# Nanobody variants against a Paenibacillus LSM domain-containing protein

The target is an LSM domain-containing protein from Paenibacillus.

Target sequence: MEKQEIFMKGYINKVIKITFLDNLYVTGMYVDYYYSNNVIVLVPEDGHDDARLLIPLSAIKTIARWLH

Starting nanobody, numbered sequentially rather than by an antibody scheme: EVQLVESGGGLVQPGGSLRLSCAASGFTFRYYGMYWVRQAPGKGLEWVASIFWFRGITYYVDSVKGRFTISRDNAKKSLYLQMNSLRAEDTAVYYCARRGARFSGSGNLEGLLAYRGQGTLVTVSS

The two are predicted to dock like this:
């Protein structure tokens, strides 16, 4: 029996910096995680009318707290 | 065209208070995180405070925590900085700022804050 844990639970509802494999990055709030496809739900700093990004872990190089 | 116009600076004694305002136009204000940055004479830009657009999360540089409060009014498209217990080291030109690109490769704060106003001078002196 395995329990699913929230990926990086300590970062939930924190503003984070996600760096992609091509070294571009985005900042935003980590608001949810979808276990079925390993996707982070991020509310980006510049939200536009569509306020959420769905970011698969496979596209991510690094994740860090954004404290600016 | 994105415009940010700061106001409310002035001369104040140590221990005094000022409230800075920033009027924003040319973009959908409520959907952007906003920043206060400052530049002391002869120094580079220093990040002071941020307010995220979603759920109003705020961050402050350590030197101003407990003294400064960032806030926003989305209906008035305005950003504010309430500055209390002012000190001589708070003397600077204060800028309202917004980041330029959602996806950035620079990593430095100056490249992230492509839009800022003319600034408003705060002088804290006896």
């Amino acid at each position: 029996m395995e329990k699913q844990e929230i990926f990086m639970k300590g970062y939930i509802n924190k503003v984070i910096k996600i760096t992609f494999l091509d070294n571009l990055y985005v900042t935003g709030m980590y608001v949810d995680y979808y276990y079925s496809n390993n996707v982070i739900v991020l509310v980006p700093e510049d939200g536009h009318d569509d306020a959420r990004l769905l970011i698969p872990l496979s596209a991510i190089k690094t994740i860090a707290r954004w404290l600016h | 065209e994105v415009q940010l116009v700061e106001s409310g600076g002035g001369l104040v004694q140590p221990g005094g208070s000022l409230r800075l305002s920033c009027a924003a136009s040319g973009f959908t204000f409520r959907y952007y995180g906003m920043y206060w940055v400052r530049q002391a004479p002869g120094k580079g830009l220093e990040w002071v405070a941020s307010i995220f657009w979603f759920r109003g999360i705020t961050y402050y540089v350590d030197s101003v925590k407990g003294r400064f409060t960032i806030s926003r009014d989305n209906a008035k498209k305005s950003l504010y900085l309430q500055m209390n217990s002012l000190r001589a080291e708070d003397t600077a030109v204060y800028y309202c700022a917004r980041r330029g690109a959602r996806f950035s490769g620079s990593g430095n704060l100056e490249g992230l804050l492509a839009y800022r106003g003319q600034g408003t001078l705060v002088t804290v002196s006896s």

All structures and outcomes described here come from computation, not from measurement.

## Contacts around the target's P44–D49 stretch

With R102F in CDR3, the nanobody is expected to be a weaker binder than the starting design. The arginine forms a salt bridge with target D46, hydrogen-bonds to its backbone and lies against target V26, P44 and L53. Phenylalanine could supply nonpolar contact but has no charge or side-chain donor, which probably accounts for the loss. The variant has no reliable modelled pose, and the start remains the working design.

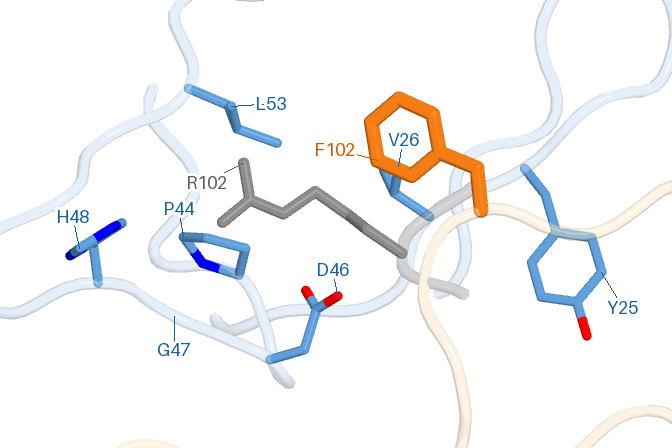
R102F near target V26, P44, D46 and L53, with the old side chain in gray, the new one in orange and target residues in blue. Here and below, any dashes link polar atoms that lie close in one sampled model; the text goes by what most predictions agree on, which may be fewer bonds.

W53F, in CDR2, also gives a design predicted to bind more weakly. The tryptophan rests on target V43, E45 and G47 and hydrogen-bonds to the target backbone at P44 and E45. Where the phenylalanine would sit is uncertain. It is aromatic but lacks the indole NH, which suggests that hydrogen bonding matters at this position.

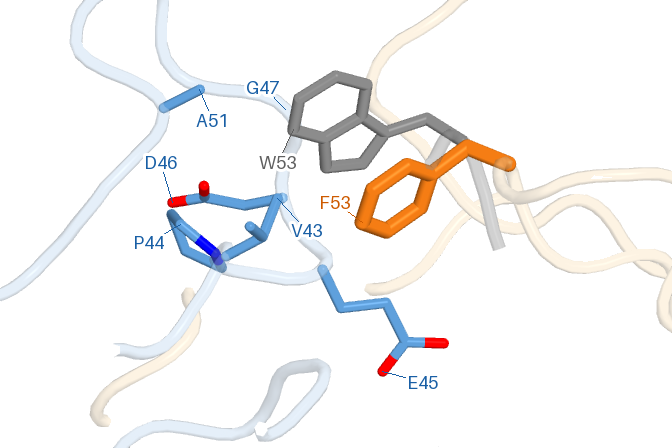
W53F beside target V43, P44, E45 and G47.

A weaker binder is expected from Y31L in CDR1. Binder Y31 makes a backbone-to-backbone hydrogen bond with target G47 and lies along target G47, H48 and D49. Leucine could in principle keep that bond, but its branched, nonpolar side chain may suit this polar loop less well than a flat phenol ring. The variant cannot be placed firmly enough to check this.

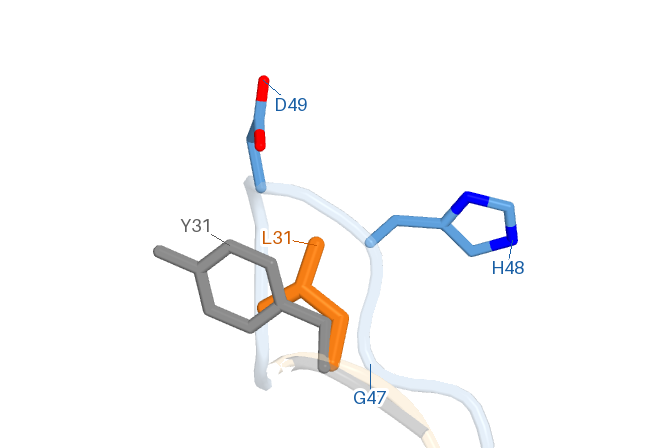
Y31L laid onto the earlier design's pose, with target G47, H48 and D49.

The design carrying Y32F/R55L is predicted to be a weaker binder, so the working design is still the start. In CDR1, Y32 touches target D46, while in CDR2, R55 hydrogen-bonds to target N13 and leans on target M29. Both changes remove polar groups from the interface. With no dependable pose and neither change made alone, the loss cannot be assigned to one of them.

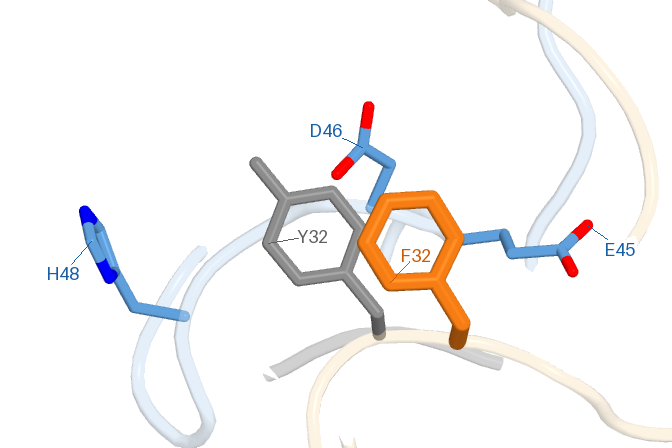
Y32F next to target E45, D46 and H48.

## CDR3 near target K17 and D22, and CDR2 near M29

G105R/N108D, both in CDR3, is expected to make a stronger binder and becomes the working design. Before the change, G105 only grazes target N23, L24 and Y25, and N108 has no lasting contact. Now R105 hydrogen-bonds to the backbone of target D22 and lies against target L24, while D108 forms a salt bridge with target K17 and touches target W66. Binder R99 also gains a hydrogen bond to target Y25. The pair appears to extend the interface with well-matched polar groups, though the share of each is unknown.

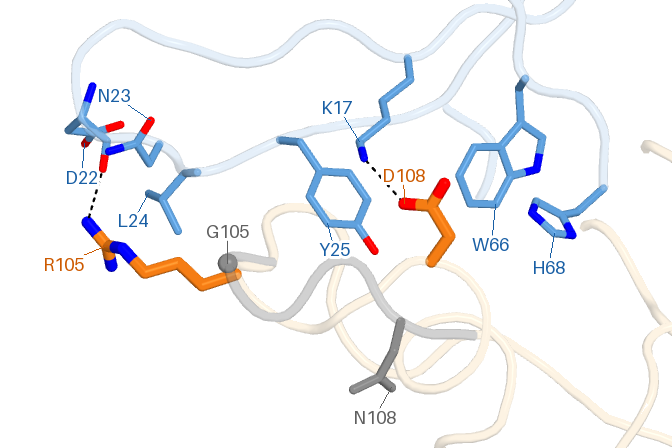
G105R/N108D with target K17, D22, L24, Y25 and W66.

Adding W53R/F54I in CDR2 leaves predicted binding about the same, and the pair is not kept. R53 hydrogen-bonds to the target backbone at G47 and H48 as well as at P44 and E45, and binder R30 gains a salt bridge with target D49. Next door, F54 touches target M29 and V43, whereas I54 reaches only M29. A polar gain and a packing loss may be cancelling out.

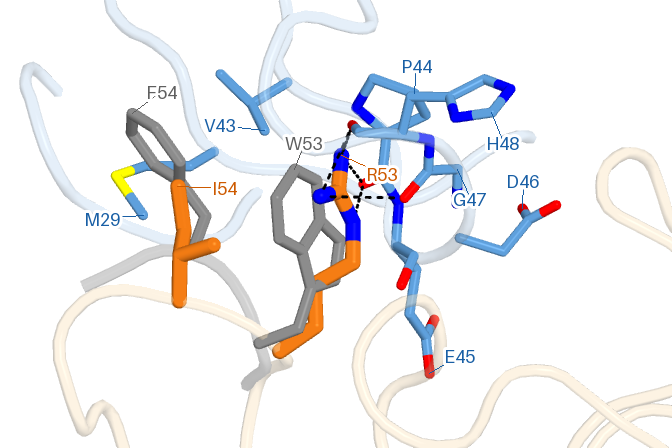
W53R/F54I with target M29 and the stretch from V43 to H48.

G33S/R105G is expected to weaken binding. In CDR1, S33 keeps the glycine's backbone hydrogen bond with target E45 and adds some packing against that residue. In CDR3, the return to glycine removes the hydrogen bond to target D22 and leaves only glancing contact with target N23 and L24. Losing the arginine is a plausible cause, but a cost from the serine cannot be excluded.

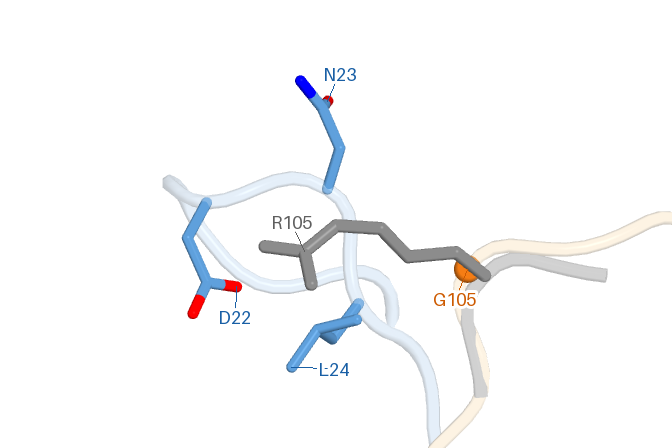
R105G beside target D22, N23 and L24.

F54L alone yields a design predicted to be a weaker binder. Leucine touches target M29 and V43 just as phenylalanine does, and elsewhere binder R99 trades its hydrogen bond with target Y25 for one with target T27. These contacts do not clearly explain the result. A broad aromatic ring may simply cover the nonpolar patch better.

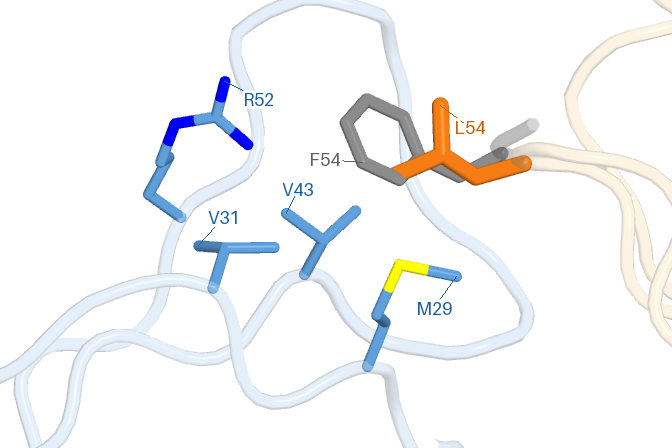
F54L with target M29, V31 and V43.

With F54L/D108Q, the design is expected to be a far weaker binder. In the working design, F54 sits on target M29 and V43, and D108 pairs with target K17 beside target W66. The variant has no trustworthy pose. Because F54L alone costs less, D108Q appears to add to the damage, plausibly because neutral glutamine cannot form a salt bridge with the lysine.

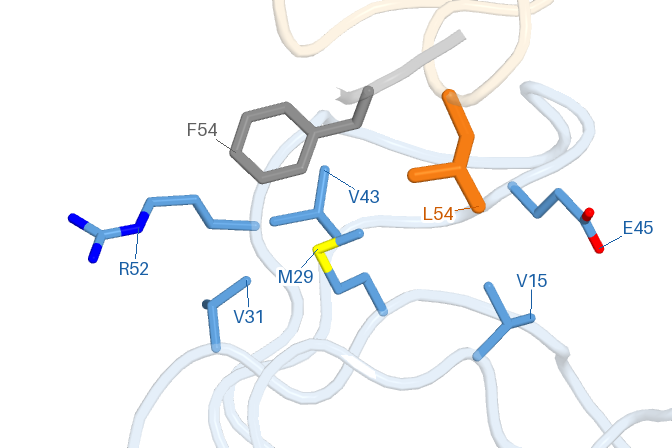
F54L among target V15, M29, V31, V43 and E45.

## The target's acidic loop

R102Y is predicted to bind more weakly than the working design, which still carries only G105R/N108D. Binder R102 touches target P44 and holds target D46 through hydrogen bonding and a salt bridge. The tyrosine variant cannot be positioned with confidence. Tyrosine can donate a hydrogen bond, yet it loses ground as phenylalanine does, so the arginine's charge and reach are probably what count.

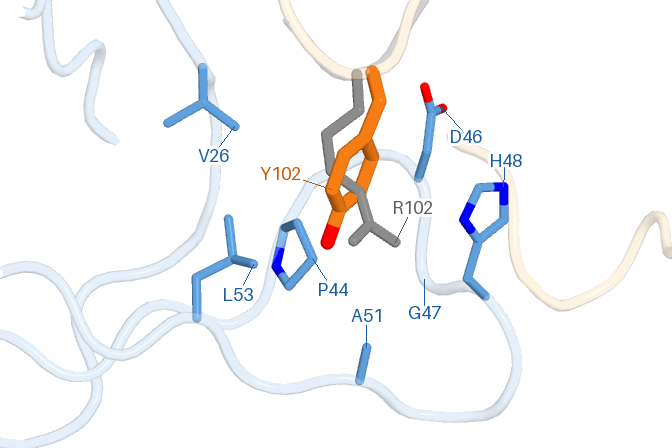
R102Y near target V26, P44, D46 and L53.

W53R on its own is expected to give a stronger binder and is carried forward. Arginine keeps the hydrogen bonds to the target backbone at P44 and E45, and exchanges contact with target V43 for contact with target D46. Binder R30 gains a salt bridge with target D49 and binder F54 reaches target V15 and E45, although some contacts go, including the backbone bond between binder G33 and target E45.

A positively charged donor seems well suited to this acidic loop, consistent with the poorer showing of phenylalanine, which is neither charged nor a donor. The result also implies that F54I offsets the benefit of R53 in the earlier pair.

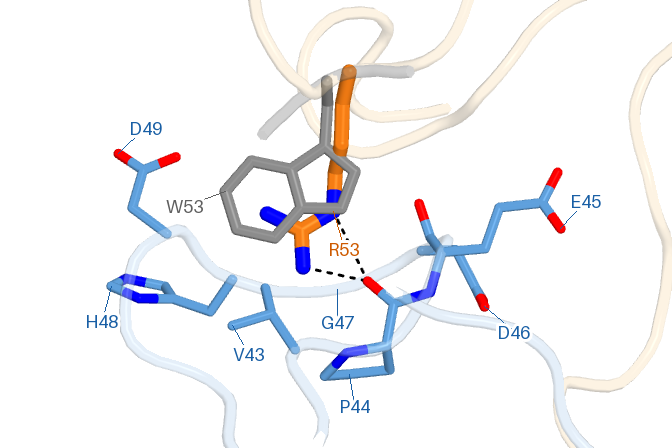
W53R along the target stretch from V43 to D49.

## CDR2 and the surface around target V15 and M29

F52Y makes no appreciable difference to expected binding, so the working design keeps F52. Both rings touch target V15 and E45. Tyrosine adds hydrogen bonds to target W66 and the backbone of target H68, while binder Y59 loses its bond to the backbone of target W66. The new bonds may do little more than repay that loss and the cost of taking a hydroxyl out of water.

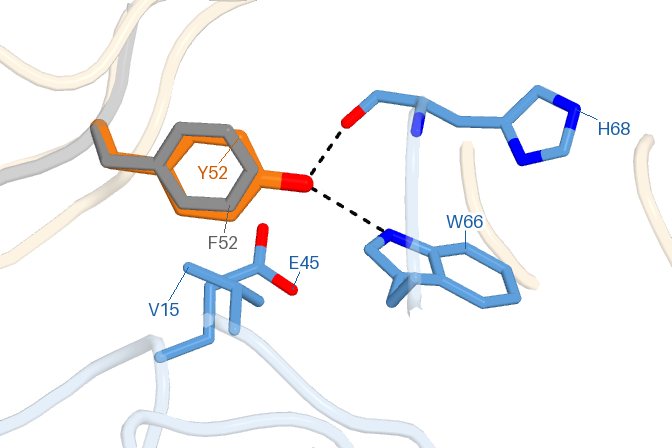
F52Y with target V15, E45, W66 and H68.

The I57E design is expected to be a weaker binder. Isoleucine rests against target V15, whereas glutamate lies against target M29 and finds no charged partner. Binder Y59 again loses its bond to the backbone of target W66. An unpaired carboxylate is probably a poor match for this nonpolar surface.

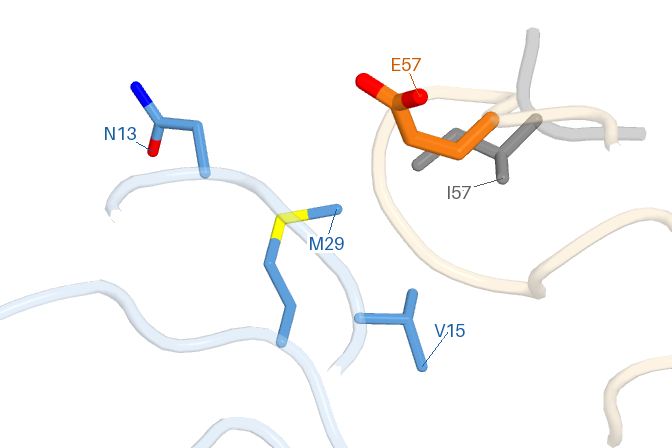
I57E near target N13, V15 and M29.

Weaker binding is also predicted for I57W/D108I. W57 leaves target V15 for target M29 and V43, and binder F54 loses contact with target V15, M29 and E45, as though the larger ring crowds it out. In the current working design's model, D108 only brushes target Y25, so its salt bridge is not a constant feature. I108 touches target W66 and H68 but carries no charge. Either change could contribute to the loss.

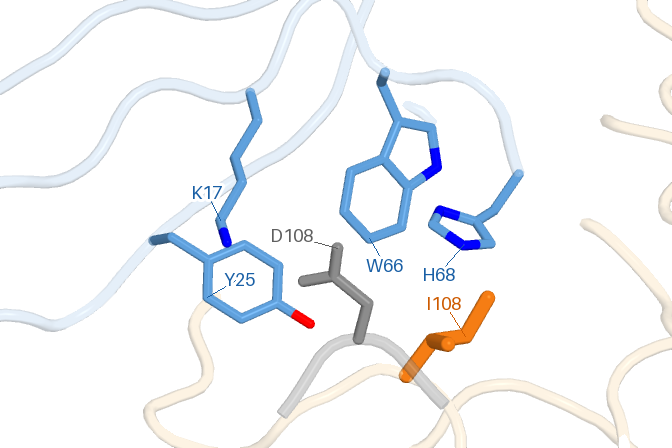
D108I with target K17, Y25, W66 and H68.

F54W is expected to produce a stronger binder and joins the working design. Tryptophan keeps the phenylalanine's contacts with target V15, G28, M29, V43 and E45 and extends to target P44. Binder R53 gains a salt bridge with target D49 and binder F103 reaches target L53, while binder I57 leaves target V15. Taken with the leucine and isoleucine variants, this suggests that the patch rewards a large, flat aromatic side chain at position 54.

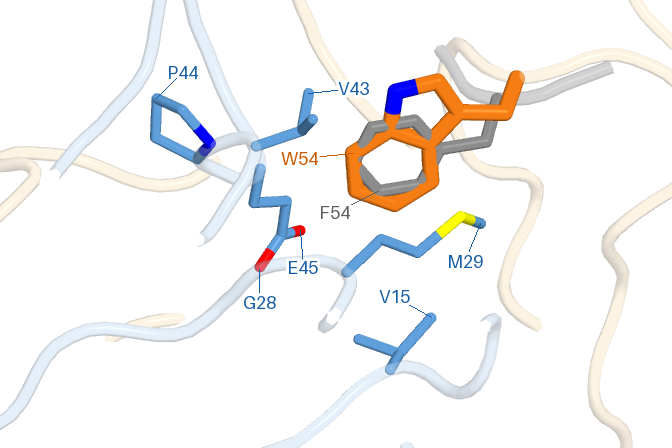
F54W with target V15, G28, M29, V43, P44 and E45.

## CDR3 beside target Y25

With G107S in CDR3, the design is predicted to be a stronger binder, and the change is kept. The glycine scarcely meets target Y25, whereas S107 hydrogen-bonds to it through its own backbone, as binder S106 now does too. Binder F103 gains contact with target L24, while binder Y59 loses its contact with target L67 and its bond to the backbone of target W66. Since the new bonds come from the binder's backbone, serine may act by favoring a suitable loop shape.

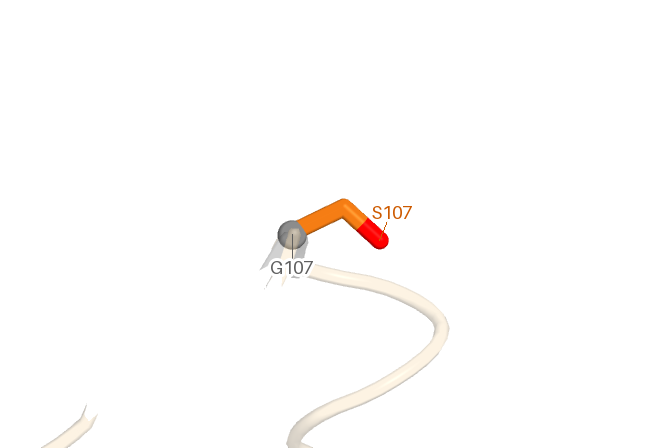
G107S, with no target residue near enough to be drawn.

Changing the same position again, S107V, is expected to give a weaker binder, so serine stays. Valine loses the backbone hydrogen bond to target Y25 and makes no persistent contact of its own. Contacts shift elsewhere too, with binder Y59 and R99 no longer resting on target W66. The bulkier, β-branched side chain may disfavor the loop conformation that serine allows.

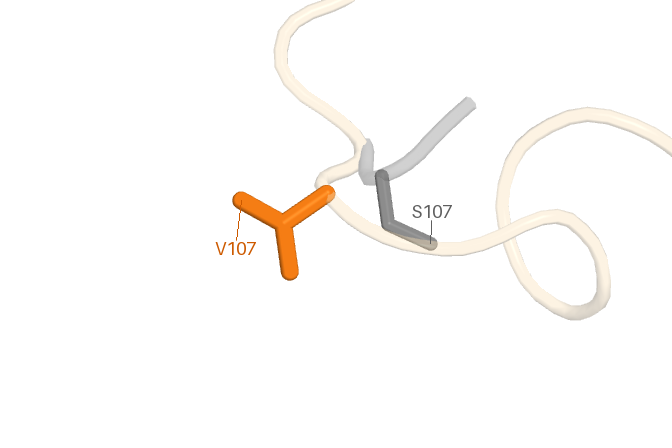
S107V, with no target residue within drawing range.

## The whole interface

The best design overall carries W53R/F54W/G105R/G107S/N108D. It is expected to be a far stronger binder than the start, and its interface is modelled with confidence.

Final sequence: EVQLVESGGGLVQPGGSLRLSCAASGFTFRYYGMYWVRQAPGKGLEWVASIFRWRGITYYVDSVKGRFTISRDNAKKSLYLQMNSLRAEDTAVYYCARRGARFSRSSDLEGLLAYRGQGTLVTVSS

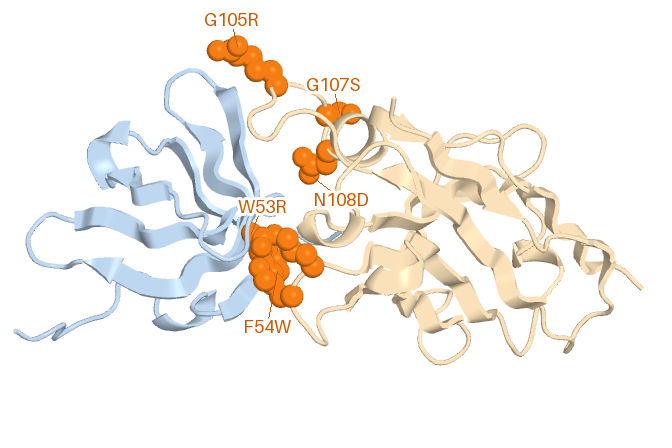
The final complex, with the target in pale blue, the binder in pale orange and the side chains that differ from the start as orange spheres.

The predictions favor positive charge and hydrogen-bond donors facing the target's acidic loop. Binder R99, R102 and R53 pair with target E45, D46 and D49 respectively, and R53 and R102 also bond to the target backbone. Binder Y31 lines the same loop and is preferred to leucine. On the neighboring nonpolar surface of target V15, M29 and V43, a large aromatic at binder position 54 does best, with tryptophan ahead of the others tried. Position 52 accepts either phenylalanine or tyrosine.

Along the rest of CDR3, the models favor serine at 107, where the backbone meets target Y25, together with the combination of R105 near target D22 and D108 near target K17. Binder F103 covers target F20, L24, V26 and L53, and binder S104 pairs with the backbone of target Y25, but like R99 these positions are not varied, so their preferences are untested.

The predictions argue against phenylalanine or tyrosine at binder position 102, phenylalanine at 53, smaller aliphatic side chains at 54, glutamate at 57 and valine at 107. Removing the charge at 105 or 108 and placing tryptophan at 57 also look unfavorable, though that evidence comes only from paired changes.